Substitutions in a nanobody designed against a DUF695 domain-containing protein

The target was a DUF695 domain-containing protein from Pseudomonadota.

Target sequence: MRKIASLILIAINGNAGETKVMEAFDRKNLEIEDNWIYKEVGYKDSELIACFIKNIGASEISGHPKLNDLIYLTISYDPANEQGFPSDEDYKKLSDFQDIYIPKIELESDSIQVASVLKNGIYDFLFYVSNPDKFVGSTNKNNSKIKSFKVDLELSNDPKWEIYHDFP

Starting nanobody, numbered sequentially: QVQLQESGGGLVQPGGSLRLSCAASGLTFGVFGDSWYRQAPGKERELVATTSRNGRVTQYADSVKGRFTISRDNAKNTVSLQMNSLKPEDTAVYYCNLLGFGDASAEDYWGQGTQVTVSS

Modelled complex:
């Protein structure tokens, strides 16, 4: 008697035939160096600064066949100074989200943050994700530090990681 | 190869309206969001409005909230600034700013600017 008991991709066996169970994608099996670079971009005749952070360690897995979708998680904050940075209070909330909750979201949803951009009231976090619905669900569970901000999620398909490679 | 073209500036009376437009060629439109800036004589350039890449998240300078609206038309590769209830204090050269993709260095992209003059 043949049974299919999983939501994961199953290879068919024969015996006619048999069904083979294929292992589900699991972020913990990725080997990613902890290697982040930081860049600041100034603006002509202005004190504004755009801040770019890129996980260059993720280049080793770029184009992974299970990480085909790109999510922009966009947070709107109120700039508190001429550099376009958040207030101390808002910075603490955003920093806690980045440091505490993004790792939980990555683990729960089998996703990886590859970059972020802070530019004058707009803070973008970029993820490649294997399951957008799981990402959304995990983000909603882990949003306590960002509830006071306007938040948007945008999904696009980017199997070659073109946005990652073109990121400054 | 990046070209930005602002349009829509001009002379207008207080209380009037103008719509600025910025069209881009030679780069991917709106990857990091777009902004409008202005610079009055003798002053530093200041942010007027910012939008996210899909237009759903916006921010405005306090001095223009409720009067100005930033918007995007992805089919035409343009970002626009609708300016209502104009005041003499809005007199400035207005610039669009786009962050570009695709070269070896991160660069800001600026237009040439369009003059807005609000005078009775």
């Amino acid at each position: 008697m043949r049974k299919i008991a999983s939501l994961i991709l199953i290879a068919i066996n024969g015996n006619a035939g048999e069904t083979k169970v294929m292992e589900a994608f699991d972020r913990k099996n990725l080997e990613i160096e902890d290697n982040w670079i930081y860049k600041e971009v100034g603006y002509k005749d202005s004190e504004l600064i755009a801040c770019f952070i890129k996980n260059i360690g993720a280049s080793e897995i770029s184009g992974h066949p299970k990480l085909n979708d790109l999510i922009y998680l966009t947070i709107s904050y109120d700039p508190a100074n001429e550099q376009g940075f958040p207030s101390d209070e808002d910075y603490k909330k955003l920093s806690d989200f980045q440091d505490i909750y993004i790792p939980k979201i990555e683990l729960e949803s089998d996703s990886i943050q590859v970059a972020s951009v802070l530019k004058n009231g707009i803070y973008d976090f970029l993820f490649y994700v294997s399951n957008p619905d799981k990402f959304v669900g995990s983000t909603n569970k882990n949003n306590s530090k960002i509830k006071s901000f306007k938040v948007d999620l945008e999904l696009s398909n980017d199997p070659k990681w073109e946005i990652y490679h073109d990121f400054p | 190869q990046v070209q930005l073209q602002e349009s829509g500036g001009g002379l207008v009376q207080p209380g009037g309206s103008l719509r600025l437009s910025c069209a881009a060629s030679g780069l991917t439109f709106g990857v990091f969001g777009d902004s409008w800036y202005r610079q009055a004589p003798g002053k530093e350039r200041e942010l007027v409005a910012t939008t996210s890449r899909n237009g759903r998240v916006t921010q405005y300078a306090d001095s223009v909230k409720g009067r100005f609206t930033i918007s995007r038309d992805n089919a035409k590769n343009t970002v626009s600034l609708q300016m209502n209830s104009l005041k003499p204090e809005d007199t400035a050269v207005y610039y669009c700013n786009l962050l570009g993709f695709g070269d070896a260095s991160a660069e800001d992209y600026w237009g040439q600017g369009t003059q807005v003059t609000v005078s009775s």

All structures and binding changes came from a model's assessment of each variant's interface, not from measurement.

Round 1 combined G33D, N54P and F101G. Binder G33 (CDR1) grazed target K119, N54 (CDR2) hydrogen-bonded to target D152 and touched E154, and F101 (CDR3) lay against target I163 and D166. Predicted affinity decreased sharply, and the variant could not be placed reliably, leaving the cause unresolved.

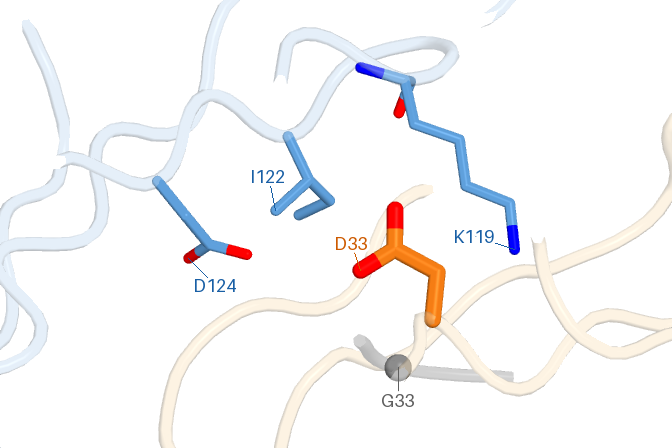
G33D overlaid on the earlier pose, with the old residue gray, the new one orange, and target K119, I122 and D124 blue. Only one of the repeated predictions is pictured each time, with dashes for its possible hydrogen bonds; the text follows the consensus of the predictions, so the two can differ.

Round 2 applied F101I to the starting design, replacing the ring beside target I163 and D166. The modelled interaction was essentially unchanged. Isoleucine kept only the D166 contact, suggesting that I163 contributed little.

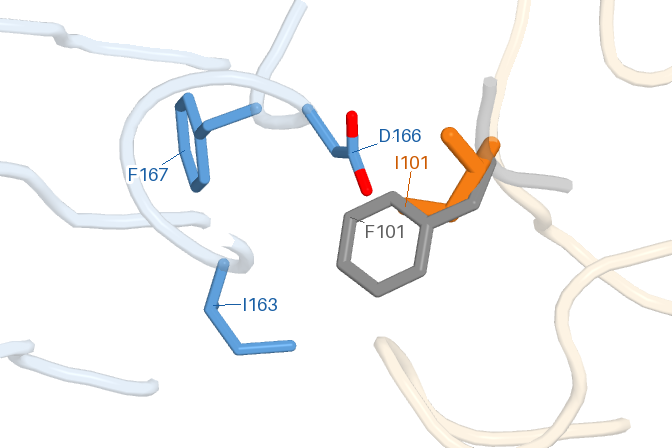
F101I with target I163, D166 and F167.

In round 3, S52D changed a CDR2 serine that brushed target T74. The variant scored far below the starting design and had no dependable pose. A carboxylate may be poorly tolerated near target I122 and the acidic D152.

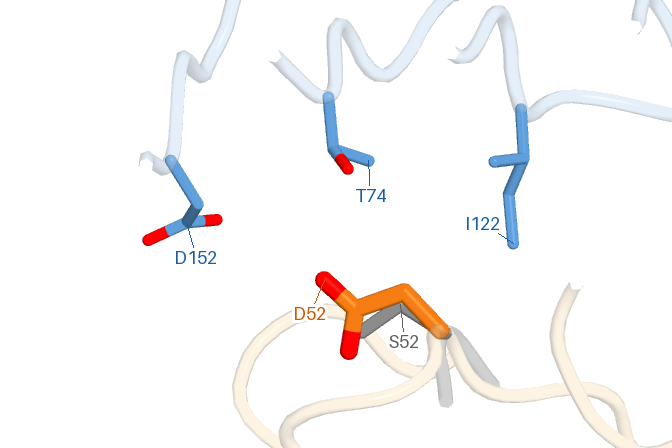
S52D with target T74, I122 and D152.

Round 4 tested F101G alone, removing the side chain that met target I163 and D166. Predicted affinity held roughly steady, although glycine only skimmed target D166 and P168. The ring appeared dispensable here, implicating G33D, N54P or both in the round 1 loss.

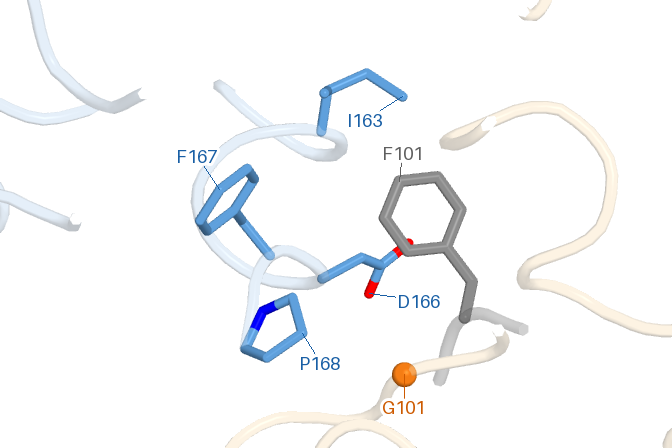
F101G with target I163, D166, F167 and P168.

Round 5 introduced G102Q in CDR3, where glycine lightly touched target D166. The variant scored about level with the starting design, which remained the best so far. Glutamine found no consistent partner, probably leaving its amide unused.

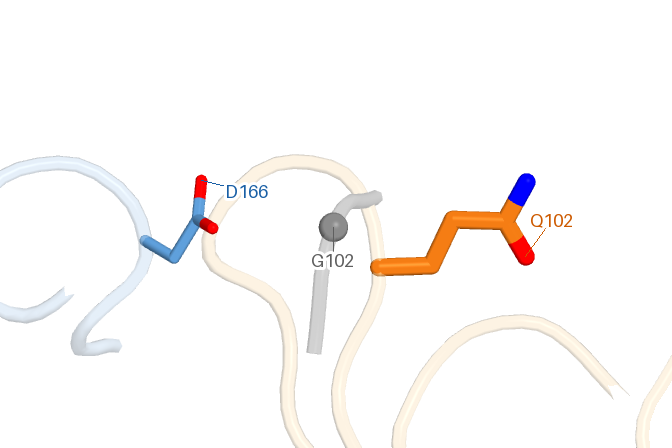
G102Q with target D166.

In round 6, F32W enlarged a CDR1 ring nestled against target F52, V117, F167 and P168. The modelled interface improved, and W32 was carried forward. Tryptophan contacted target Y72, V117, D124 and L126 and hydrogen-bonded to D124. Its indole, which offers both a broad nonpolar face and an NH donor, plausibly suited this mixed surface. Binder F101 also gained contacts with target F167 and P168.

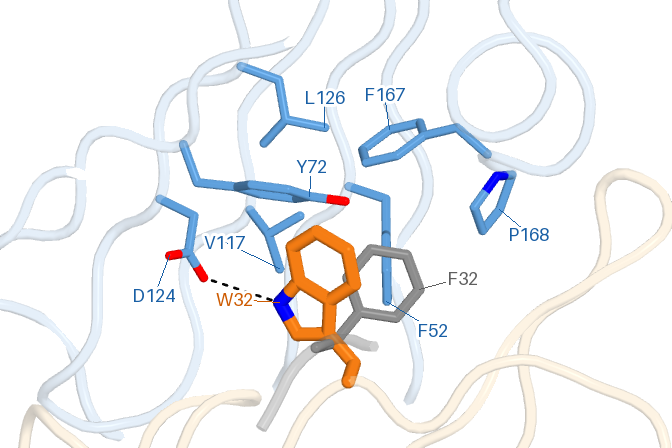
F32W with target F52, Y72, V117, D124 and L126.

Round 7 tested F101I in the W32 design, where F101 rested on target F52, D166, F167 and P168. The modelled interaction got weaker. Isoleucine retained only P168, and binder W32 lost its packing against target D124. A substitution that was neutral earlier now carried a cost, probably because the ring had acquired more partners.

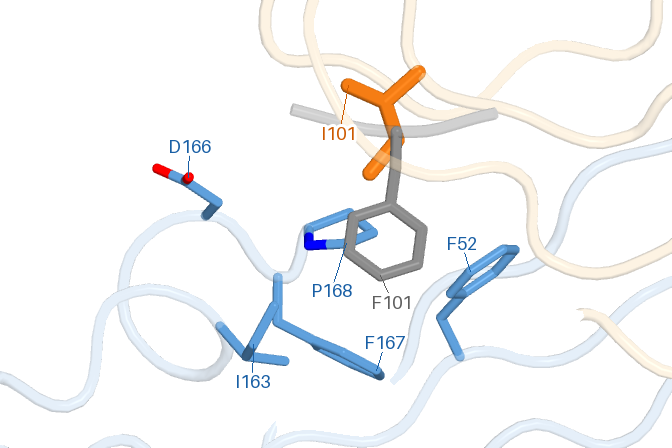
F101I with target F52, D166, F167 and P168.

Round 8 brought together S52T, V57D and L99F. Binder S52 grazed target T74 and I122, V57 (CDR2) covered target T74, S76, I122 and D152, and L99 (CDR3) met target F52 and K119. By the model, this variant was much less likely to bind than the W32 design, and no reliable pose emerged. Aspartate beside target D152 could have caused repulsion, but it was not tested alone.

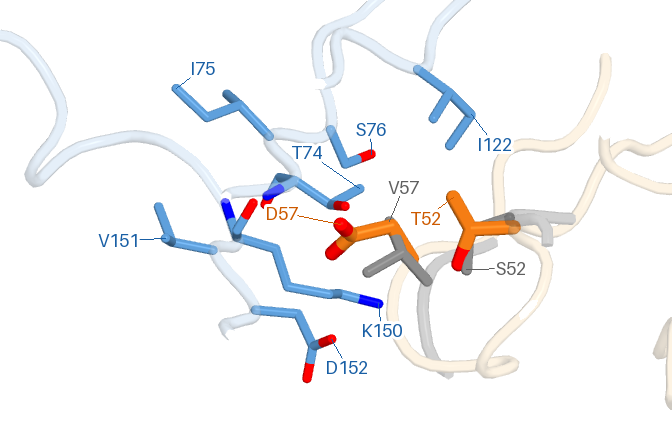
V57D and S52T overlaid on the earlier pose, with target T74, S76, I122 and D152.

Round 9 made A104S in CDR3, where alanine shared a backbone-to-backbone hydrogen bond with target D166. Predicted affinity increased, making F32W with A104S the best design so far. Serine preserved that bond and added one from its backbone to target K39. Since neither involved the hydroxyl, the benefit may have come from a change in loop shape.

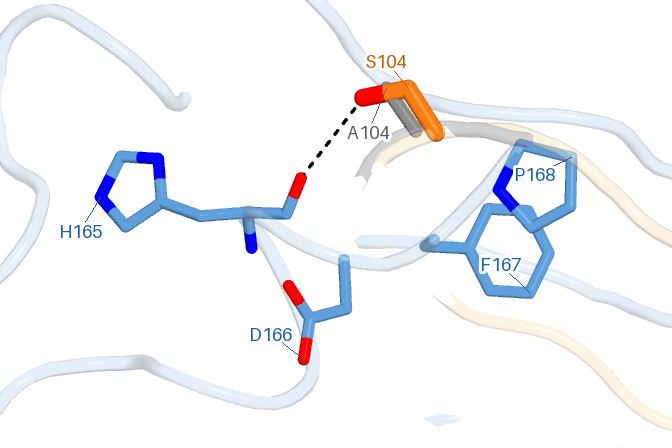
A104S with target H165, D166, F167 and P168.

Round 10 comprised S52N, R53Y and S105Y. Binder S52 touched target I122, R53 (CDR2) lay on target Y72 and formed a salt bridge with E154, and S105 (CDR3) brushed target P168. The variant scored below the best design so far. In a shifted pose, N52 hydrogen-bonded to target T74 and D124, Y53 reached target F52, Y72, V117 and F167, and Y105 made no lasting contact. Binder W32 lost its packing against target Y72, V117 and D124, so Y53 may have competed with it for the same surface.

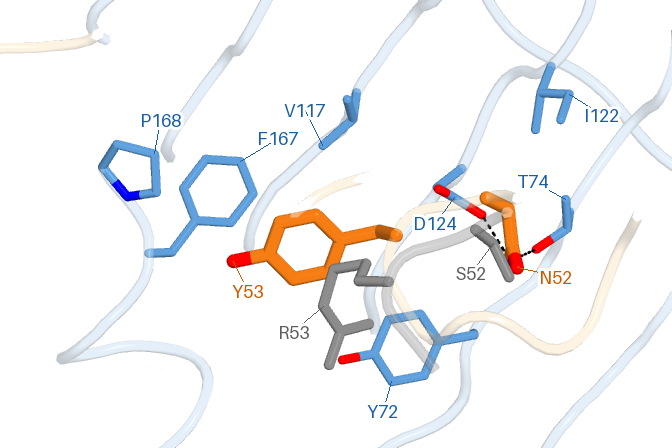
R53Y and S52N with target Y72, T74, V117 and D124, the old binder overlaid on the new pose.

In round 11, CDR3 received D103I, S104G and E107P. Binder D103 skimmed target D166, S104 bonded to target K39 and D166, and E107 formed a salt bridge with target K44. The modelled interface deteriorated severely, with no trustworthy placement. Loss of the charge pair or altered backbone flexibility could have contributed.

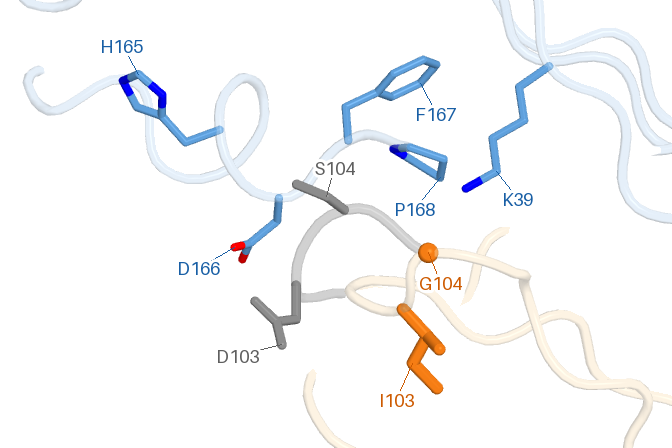
S104G and D103I overlaid on the earlier pose, with target K39, H165 and D166.

Round 12 tested S105W at the serine lying just within reach of target P168. Predicted affinity decreased greatly. Tryptophan settled against target V41, while binder S104 lost both backbone hydrogen bonds. Accommodating the large ring probably pulled the loop off those anchors.

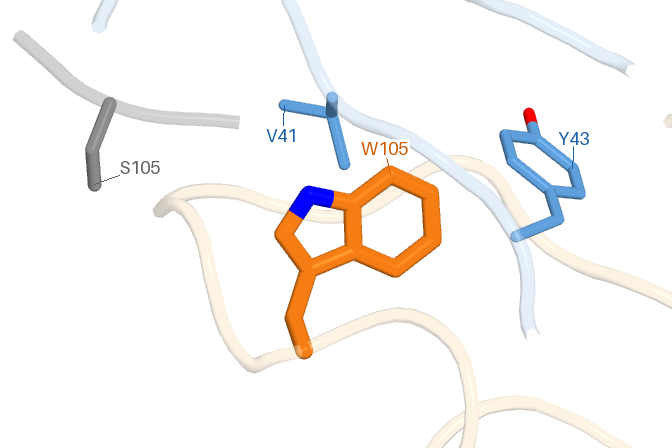
S105W with target V41 and Y43, the old binder overlaid on the new pose.

In round 13, S104Y replaced the serine whose backbone held target K39 and D166. The modelled interaction got much weaker. Tyrosine leaned on D166 but made neither hydrogen bond, suggesting that its bulk kept the backbone from approaching.

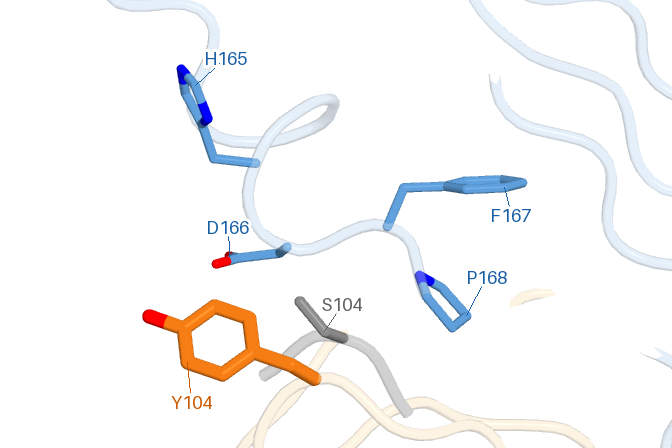
S104Y with target H165, D166, F167 and P168.

Round 14 combined T50G, S52A and G102T. Binder T50 (CDR2) hydrogen-bonded to target K119, S52 touched target I122, and G102 grazed target D166. The variant scored far below the best design so far and could not be positioned with confidence. Removing the CDR2 hydroxyls may have mattered, but the individual effects were not separable.

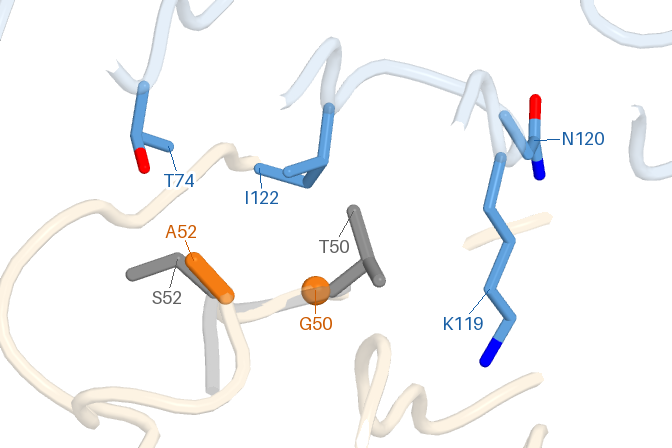
S52A and T50G with target T74, K119, N120 and I122.

Round 15 introduced G33A, R53S and L99F. Binder G33 brushed target K119, R53 engaged target Y72 and E154, and L99 lay against target F52 and K119. The modelled interface improved, and all three were retained. In a shifted pose, A33 had no consistent contact, S53 hydrogen-bonded to target D124 through both backbone and side chain, and F99 spread across target V41, A50, F52 and K119. Binder D34 gained a salt bridge with target K119, while W32 exchanged target Y72, D124 and L126 for K119 and P168. Broader packing and new polar bonds may together have outweighed the lost R53 salt bridge.

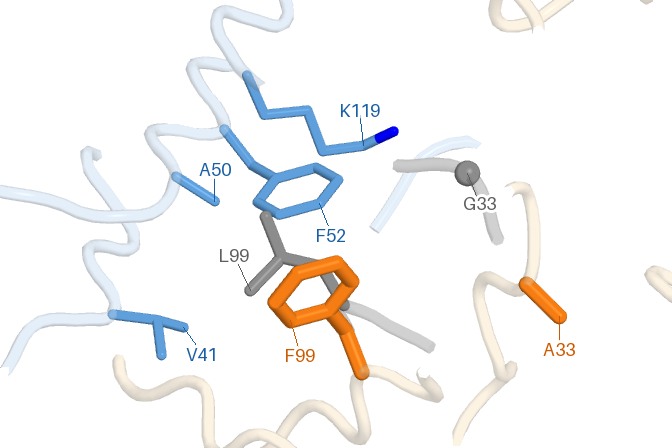
L99F and G33A with target V41, A50, F52 and K119, the old binder overlaid on the new pose.

The best design overall carried F32W, G33A, R53S, L99F and A104S. It scored far above the starting nanobody, and its interface was predicted with moderate confidence.

Final sequence: QVQLQESGGGLVQPGGSLRLSCAASGLTFGVWADSWYRQAPGKERELVATTSSNGRVTQYADSVKGRFTISRDNAKNTVSLQMNSLKPEDTAVYYCNLFGFGDSSAEDYWGQGTQVTVSS

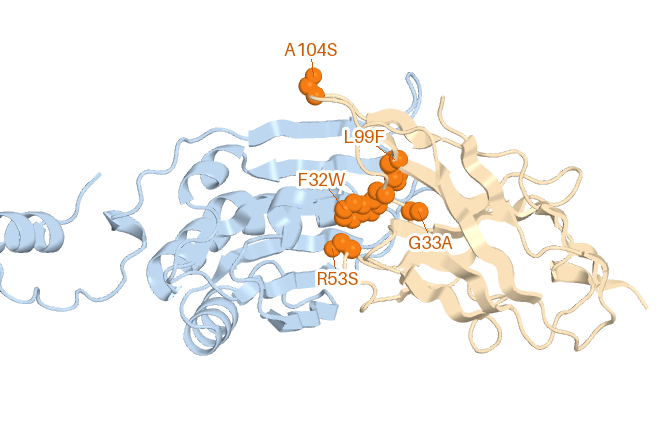
The final complex, with the target pale blue, the binder pale orange and the substituted side chains as orange spheres.

Overall, the predictions favored aromatic binder residues at positions 32, 99 and 101, gathered around target F52 and the nonpolar V41, V117, F167 and P168. Polar pairs complemented this packing: binder D34 with target K119, S53 with target D124, N54 with target E154, and R56 with target D152. Binder S53 and F99 were supported only as a set with A33.

The predictions also favored keeping compact, uncharged T50, S52 and V57 against the target surface around T74 and I122, and serine at binder positions 104 and 105, although G102 had replaced S104 as the partner of target K39. They disfavored bulky aromatics at 104 or 105, isoleucine at 101 once W32 was present, and aspartate at 52 and possibly 57.